How does an antibody hold a surface where acidic, basic and greasy side chains lie almost side by side? The tRNA-binding domain of the phenylalanine--tRNA ligase beta subunit from Mesomycoplasma hyopneumoniae poses this problem at a site built mostly from loops and short strands. Every structure and outcome here is a computed prediction, with nothing measured in a laboratory.

Target sequence: LNEISGIKFGQILEIRKNPEADNLWICKVQFADKIREIQTTAKNVIENKQVLAFIPGSKSGNTTFLAKKLRGHISEGMLISAAELGFNKHLLNSELDQGVLVFDPIFDLESNPLK

Starting antibody Fv: VH: EVQLVESGGGLVQPGGSLRLSCAASGFTFSDYYMNWVRQAPGKGLEWVGEINSKSKSYTTHYAESVKGRFTISRDDSKNSLYLQMNSLKTEDTAVYYCARLVKLSEEDDTEIEILDPWGQGTTVTVSS VL: DIVMTQTPLSLSVTPGQPASISCKSSQSLLLFSGNNGLNWVLQKPGQSPQRLIYEASNRFSGVPDRFSGSGSGTDFTLKISRVEAEDVGVYYCMQGLDLPTFGQGTKLEIK

Predicted structure:
Amino acid sequence: LNEISGIKFGQILEIRKNPEADNLWICKVQFADKIREIQTTAKNVIENKQVLAFIPGSKSGNTTFLAKKLRGHISEGMLISAAELGFNKHLLNSELDQGVLVFDPIFDLESNPLK
Amino acid sequence: EVQLVESGGGLVQPGGSLRLSCAASGFTFSDYYMNWVRQAPGKGLEWVGEINSKSKSYTTHYAESVKGRFTISRDDSKNSLYLQMNSLKTEDTAVYYCARLVKLSEEDDTEIEILDPWGQGTTVTVSS
Amino acid sequence: DIVMTQTPLSLSVTPGQPASISCKSSQSLLLFSGNNGLNWVLQKPGQSPQRLIYEASNRFSGVPDRFSGSGSGTDFTLKISRVEAEDVGVYYCMQGLDLPTFGQGTKLEIK
Repeated sequence: LNEISGIKFGQILEIRKNPEADNLWICKVQFADKIREIQTTAKNVIENKQVLAFIPGSKSGNTTFLAKKLRGHISEGMLISAAELGFNKHLLNSELDQGVLVFDPIFDLESNPLK
Repeated sequence: EVQLVESGGGLVQPGGSLRLSCAASGFTFSDYYMNWVRQAPGKGLEWVGEINSKSKSYTTHYAESVKGRFTISRDDSKNSLYLQMNSLKTEDTAVYYCARLVKLSEEDDTEIEILDPWGQGTTVTVSS
Repeated sequence: DIVMTQTPLSLSVTPGQPASISCKSSQSLLLFSGNNGLNWVLQKPGQSPQRLIYEASNRFSGVPDRFSGSGSGTDFTLKISRVEAEDVGVYYCMQGLDLPTFGQGTKLEIK
């Protein structure tokens, strides 16, 4: 599994469909420092829930996340699933196995998810 | 076998109109986005436009060079894709291909896509 | 738009010799999974484009193993280890992350 750094908590403010894609959602996500729009294929994103995200500068192994244009829209992050954090998929229920990690909004957005 | 066959090309004067067709077989046509790509003589491939699948209400998108002049439509009951070309210019001279958009993999943040298959092409010549 | 730039634009190769084609994109095509949204297609003389390589390095079924793709991010290479007469045509790289864009094409000829 890759070593991960620079990931952040965010809170989903709005979700809309990407009109240029079959299976992409555009999430407006509040982070401690600013709002970012992040595209995801996950079907389990919910407004007002918290998520973990790679943002520009986050790392996984030797890969550094960069903002990208995807199907006509810029994406400023990537929402994180349990598999990307290395959890065993055999222990996950079908909802966690099929999507990104979502939480009730209990986390301080300035806190470090890796501690 | 998945096949696409274009037709309707021909010689037309500048300012004229022409309607191209693409007949599809071997797959569930209504499930796929469809694209037009053209190739001017001696030049490379140029994307022309795309029409979404039934599930996305057949929304269309066009290259800036053809916007307002070309209209893409489809008839899923006939497995057919169309390109209506109006106000044709000499720079629209090309072989026109239809191509199916296929999603190879679903990533956490996007889908990787290819065009496969391509039709055999139909030639449009805009000349006075 | 994502601009795709190929070099060279033309190659003339003795049969049995290797060929190499470079493709550079204006945006990284590397996804966080490690996959790249880069495809190669071949247009043989008088024919429509046909699929060759997907995700930078994977051959489609039926593509000979003398074709190999490599690279990541913004720089990609298509190699033919031993060119055969049937390999003549124009090779295009194409990105599959945004609305499709193509390289200018590289014409491969036998000399």

Numbering runs sequentially along each chain and follows no antibody scheme. At the start, the heavy chain meets the target's acidic E20 and D22 and reaches T40, T41 and M78, while the light chain lies along target K68 to G72. Each variant is compared with the template, the best design so far.

What happens with heavy-chain K56H in CDR-H2, together with light-chain F32G in CDR-L1 and F60V in CDR-L2?

Result: Predicted binding is improved, and this variant becomes the template. Histidine keeps lysine's hydrogen bond to the target A21 backbone and adds one to D22. Glycine gives up phenylalanine's packing against target F54, S60 and M78, while light-chain position 60 has no stable contact either way. Histidine's fit to the acidic loop may explain the gain, but no mutation is isolated.

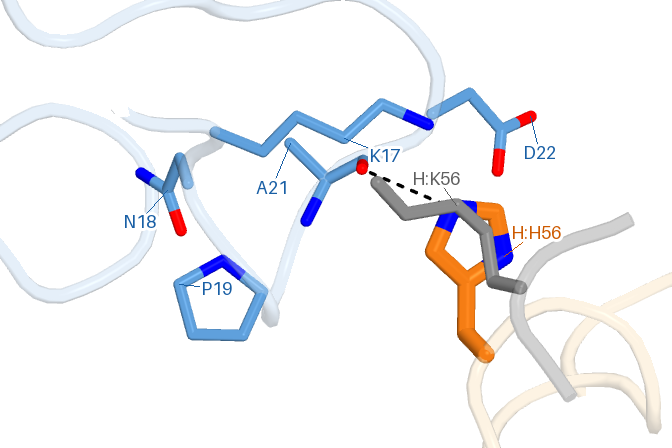
Heavy-chain K56H near target A21 and D22, with the old side chain gray, the new one orange and target residues blue. In every panel, a dashed line is a polar contact in that particular model; the text counts only contacts that most of the models share.

How does the template respond to heavy-chain H56K and D109N (CDR-H3), plus light-chain L99Y (CDR-L3)?

Result: Predicted binding is essentially unchanged, so the template stays. The pose shifts, and asparagine trades aspartate's contact with target M78 for hydrogen bonds to T41 and the L79 backbone. Tyrosine bonds to target E20, but lysine loses histidine's bond to D22. Gains and losses may cancel.

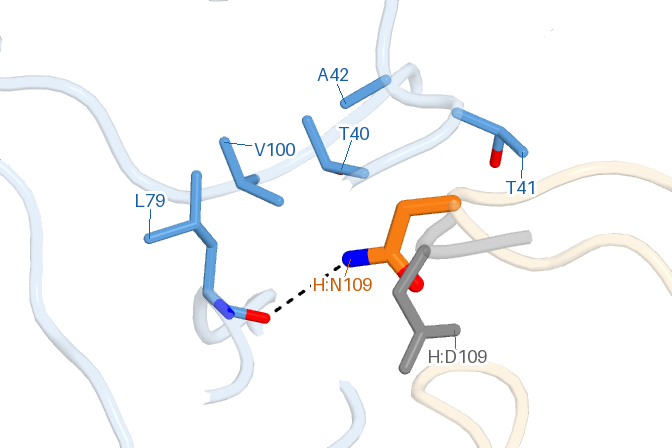
Heavy-chain D109N near target T41 and L79, with the old binder laid onto the new pose.

What follows from heavy-chain K103N in CDR-H3 with light-chain D98Q and L99Y?

Result: Predicted binding is greatly reduced. No reliable pose emerges, so only the old contacts offer clues. In the template, heavy-chain K103 forms a salt bridge with target D22, and light-chain D98 forms one with K69. Neutral amides cannot keep these charge pairs, a plausible cause of the loss.

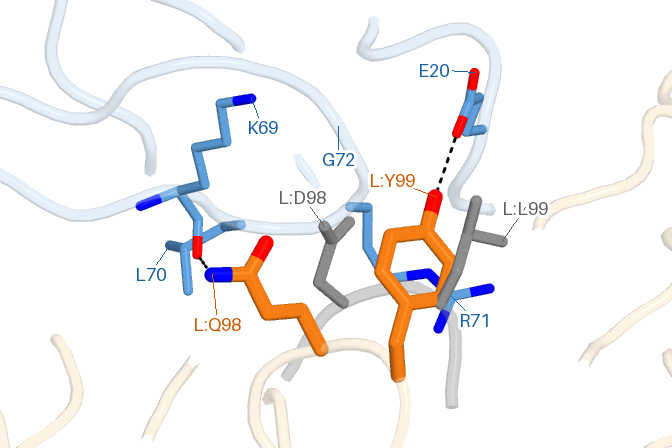
Light-chain D98Q and L99Y near target E20, K69 and R71.

What if light-chain L99Y is paired with heavy-chain N52L in CDR-H2?

Result: Predicted binding is improved, and both mutations enter the template. The old side chains only graze the target. Now heavy-chain L52 rests against target E20, while light-chain Y99 hydrogen-bonds to E20 and packs against R71 and G72. Tyrosine's ring and hydroxyl seem suited to spanning these two loops, though either mutation could supply the benefit.

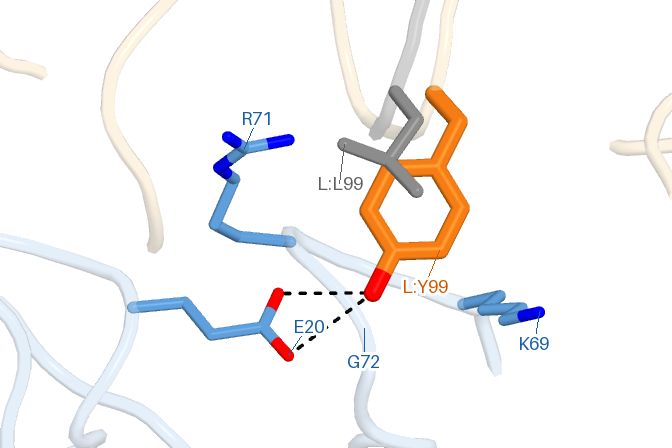
Light-chain L99Y near target E20, R71 and G72.

How do light-chain S28E and L30D, which put acids into CDR-L1, fare?

Result: Predicted binding is reduced. Glutamate turns serine's faint contact with target K68 into a salt bridge. Aspartate keeps leucine's backbone hydrogen bond to K68 but loses its packing against T63, and heavy-chain E106 and E107 lose contacts with target T41. The new charge pair apparently cannot repay these losses.

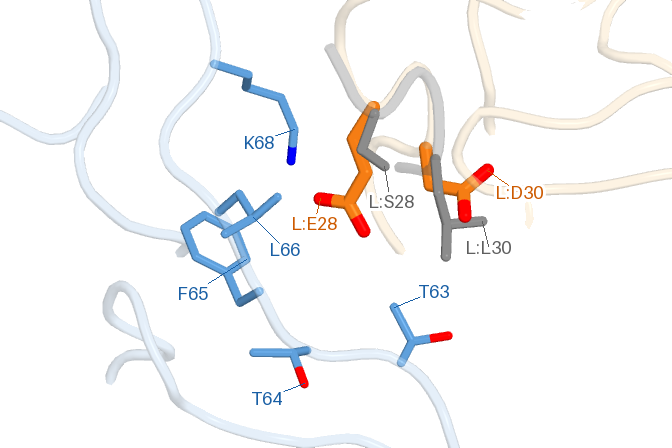
Light-chain S28E and L30D near target T63 and K68.

What comes of heavy-chain D108V, D109N and T110G, all in CDR-H3?

Result: Predicted binding is improved, and all three are carried forward. Valine preserves the backbone hydrogen bonds to target T40 and T41, adds packing against M78 and removes a negative charge near E84. Asparagine keeps aspartate's contact with M78, while glycine gives up threonine's with L70. Relief of charge repulsion is a reasonable explanation, although the mutations act together here.

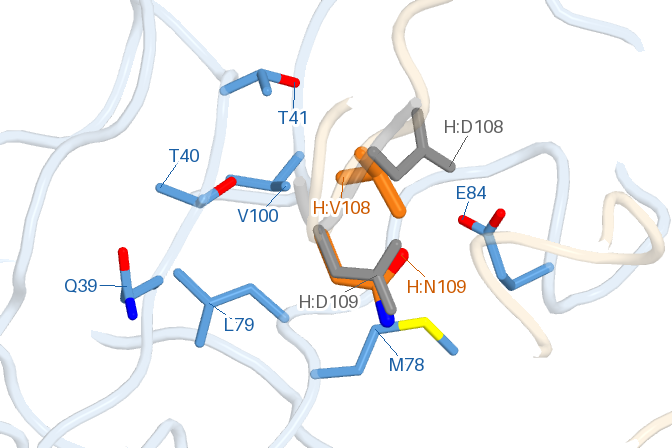
Heavy-chain D108V and D109N near target T41, M78 and E84.

Where does heavy-chain V108Q lead when joined by light-chain L30Q and L97W?

Result: Predicted binding is sharply reduced. Heavy-chain Q108 exchanges packing against target M78 for hydrogen bonds to E84 and the L79 backbone. Light-chain Q30 loses the backbone bond to target K68. In CDR-L3, tryptophan still touches target L70, but the backbone pairing with R71 disappears, perhaps because the bulky ring displaces the loop.

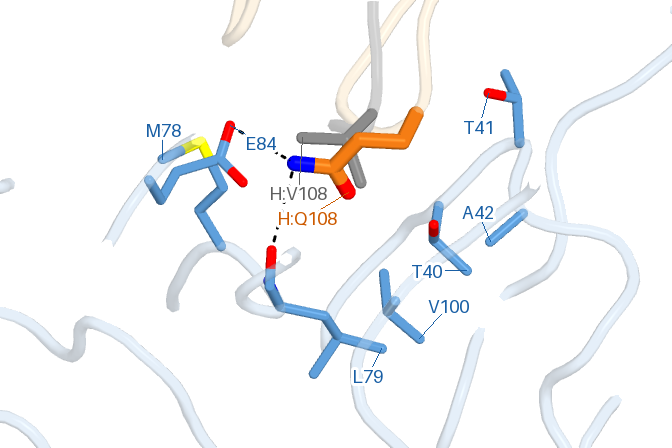
Heavy-chain V108Q near target M78, L79 and E84.

And if heavy-chain V108Q comes with heavy-chain E50Q in CDR-H2?

Result: Predicted binding is about the same, and the template is kept. Heavy-chain Q50 replaces a salt bridge to target R71 with a hydrogen bond, while Q108 retains the backbone bonds to target T40 and T41. Glutamine thus seems acceptable at 108, which points to the light-chain mutations as the likelier trouble in the previous variant.

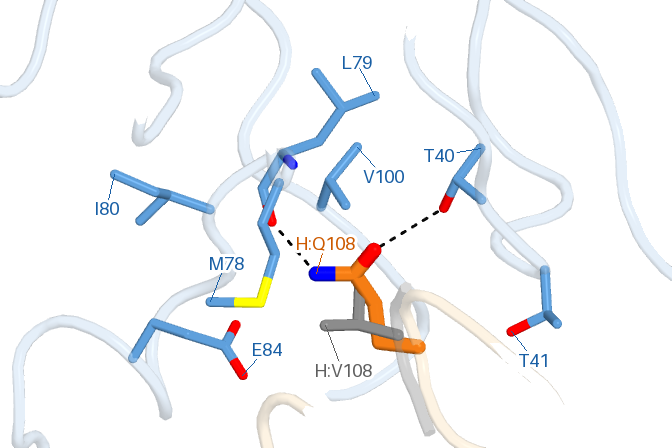
Heavy-chain V108Q near target T40, T41, L79 and V100.

What do heavy-chain H56K and G110Y do together?

Result: They greatly reduce predicted binding. Lysine loses histidine's hydrogen bond to target D22 and brings a positive charge near K17. Tyrosine packs against target K68, L70 and M78, where glycine makes hardly any contact, but heavy-chain E106 and V108 lose their own packing. Both repulsion and crowding could contribute.

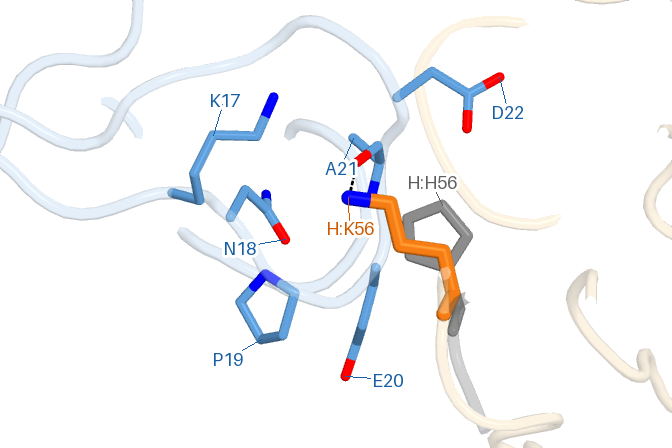
Heavy-chain H56K near target K17, A21 and D22.

How about heavy-chain H56N and E113Y (CDR-H3), with light-chain Y99P?

Result: Predicted binding is effectively unchanged, and the template stands. Asparagine loses the bond to target D22 but bonds to the P19 and A21 backbones. Heavy-chain Y113 gives up a salt bridge with target R71, yet still lies against it and bonds to the D22 backbone. Proline loses the bond to target E20 and packs against R71. These exchanges appear to balance.

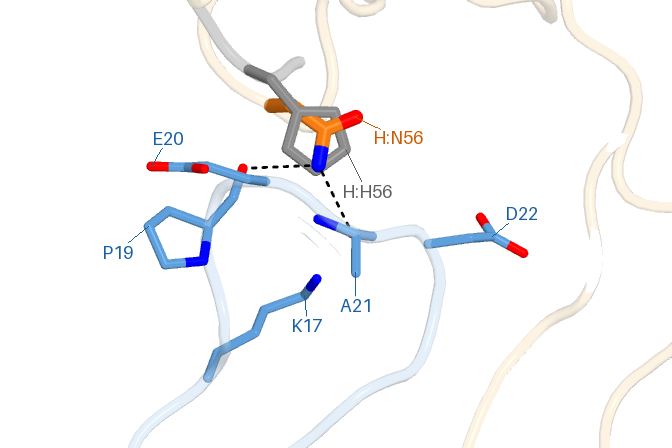
Heavy-chain H56N near target P19, A21 and D22.

What is the effect of light-chain L97W, D98H and Y99S, consecutive mutations in CDR-L3?

Result: Predicted binding is reduced. Tryptophan touches target K68 and L70 but again lacks the backbone pairing with R71. Histidine finds new packing at the expense of the salt bridge to target K69, and serine loses tyrosine's bond to E20. Extra packing seems a poor substitute for these polar contacts.

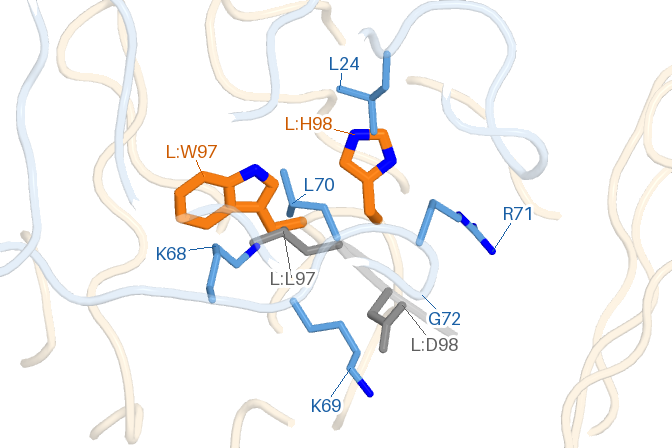
Light-chain D98H and L97W near target K69, L70 and R71.

How does a variant with heavy-chain H56R and E106D (CDR-H3), plus light-chain Y99P, compare?

Result: Predicted binding is strongly reduced. Arginine forms a salt bridge with target D22 but, like lysine, approaches K17. The shorter aspartate loses glutamate's packing against target T41, and proline again drops the bond to E20. Since Y99P also appears in a variant that holds level, the heavy-chain mutations are the likelier causes.

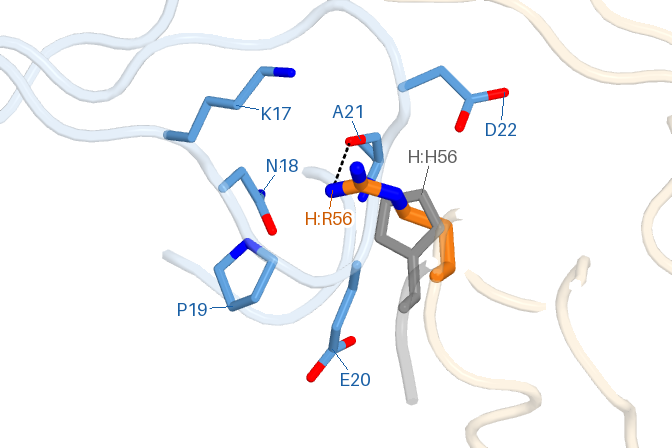
Heavy-chain H56R near target K17, A21 and D22.

What if heavy-chain Y33E in CDR-H1 accompanies light-chain L97F?

Result: Predicted binding is greatly reduced, and the complex cannot be placed with confidence. The template's tyrosine hydrogen-bonds to target D22 and the E20 backbone while leaning on R71. Glutamate would remove that ring and put an acid beside an acidic loop. Phenylalanine might also disturb leucine's contacts with target L70 and R71.

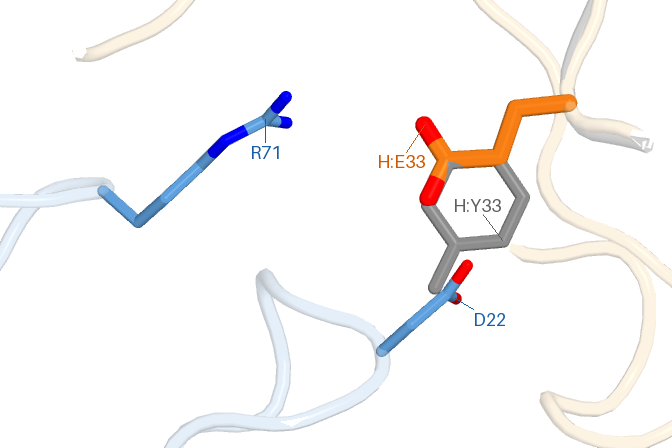
Heavy-chain Y33E near target D22 and R71, with the old binder laid onto the new pose.

What do heavy-chain H56N and V108P bring alongside light-chain Y99L?

Result: Predicted binding is slightly reduced. Proline preserves valine's contacts with target T40, T41 and M78. Asparagine loses the hydrogen bond to target D22, leucine loses the one to E20, and heavy-chain E106 no longer packs against target T41. The surviving backbone bonds may keep the cost small.

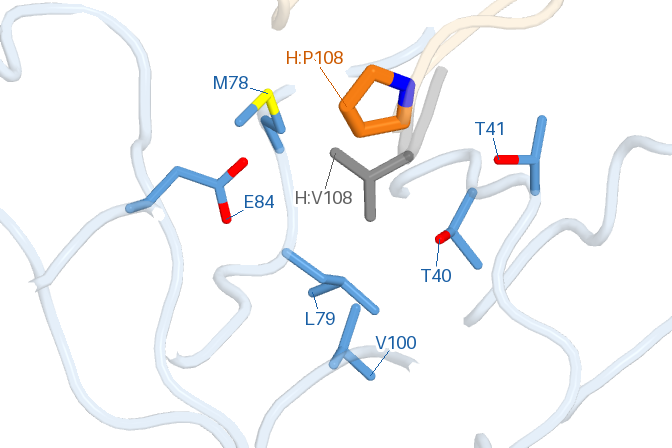
Heavy-chain V108P near target T40, T41 and M78.

How do heavy-chain E106Q and N109V behave with light-chain S28W?

Result: Predicted binding is sharply reduced. Glutamine loses the packing against target T41. Heavy-chain V109 keeps contact with target M78 and adds a backbone bond to T41, although its neighbour V108 loses M78. Tryptophan gains packing against target T63 and F65. These mixed changes do not explain so large a drop.

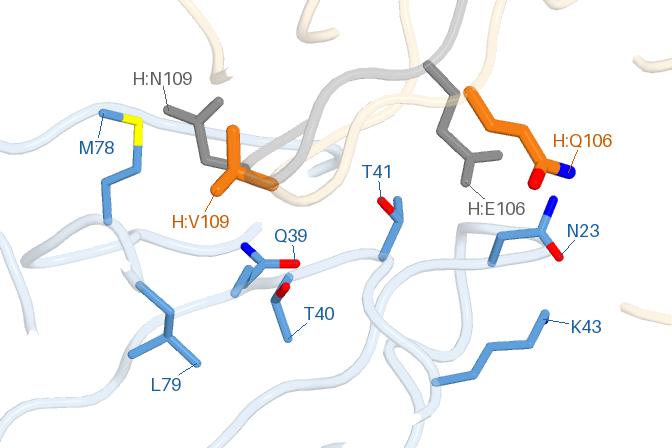
Heavy-chain N109V and E106Q near target N23, T41 and M78.

What happens with heavy-chain L52H and E111K (CDR-H3), plus light-chain Y99H?

Result: Predicted binding is reduced. Heavy-chain H52 still rests against target E20, but light-chain H99 has no lasting contact. Lysine swaps glutamate's hydrogen bonds to target N23 for a salt bridge with D22, while heavy-chain Y33 loses its bond to that side chain. The new pairing may disrupt an existing network.

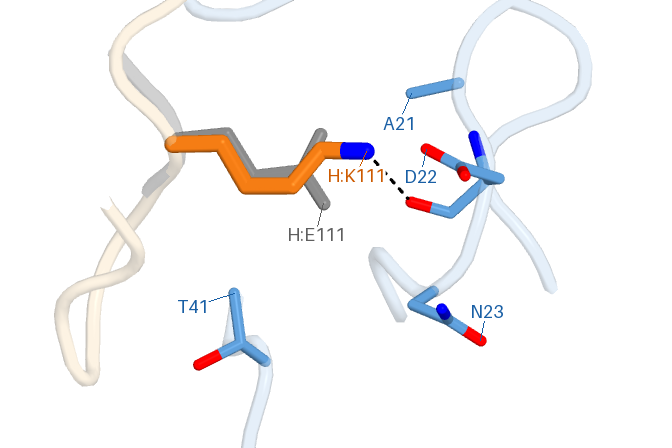
Heavy-chain E111K near target D22 and N23.

The best design overall carries heavy-chain N52L, K56H, D108V, D109N and T110G with light-chain F32G, F60V and L99Y. Its predicted binding is greatly improved over the start, and its interface is modelled with confidence.

Final sequence: VH: EVQLVESGGGLVQPGGSLRLSCAASGFTFSDYYMNWVRQAPGKGLEWVGEILSKSHSYTTHYAESVKGRFTISRDDSKNSLYLQMNSLKTEDTAVYYCARLVKLSEEVNGEIEILDPWGQGTTVTVSS VL: DIVMTQTPLSLSVTPGQPASISCKSSQSLLLGSGNNGLNWVLQKPGQSPQRLIYEASNRVSGVPDRFSGSGSGTDFTLKISRVEAEDVGVYYCMQGLDYPTFGQGTKLEIK

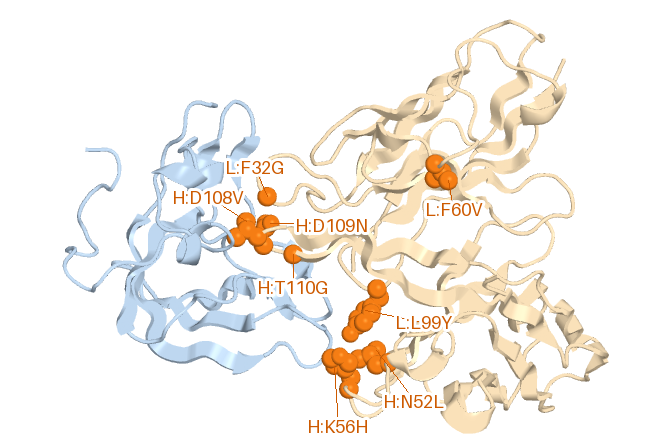
The whole final complex, with the target pale blue, the binder pale orange and side chains that differ from the start as orange spheres.

What, then, does this target want? Every variant combines mutations, so preferences at single positions remain inferences. At the target loop from P19 to N23, the predictions favor largely uncharged hydrogen-bonding partners: heavy-chain Y33, H56 and H61 and light-chain Y99, supported by heavy-chain L52 against target E20 and heavy-chain E111 at target N23. Asparagine at heavy-chain 56 and proline at light-chain 99 can be tolerated in some combinations.

At target T40, T41 and M78, they favor a CDR-H3 that bonds through its backbone, with glutamate kept at heavy-chain 106, an uncharged residue such as valine at 108, asparagine at 109 and glycine at 110. Along target K68 to G72, they favor leucine at light-chain 30 and 97, where backbone hydrogen bonds persist, and aspartate at light-chain 98 opposite target K69. Heavy-chain E50 and E113 pair with target R71, though each is replaced in a variant that holds level.

The predictions disfavor combinations that put a positive charge near target K17, an acid at heavy-chain 33, or a large aromatic ring at light-chain 97 or heavy-chain 110. A new salt bridge or extra packing often fails to improve predicted binding when established contacts are lost to obtain it.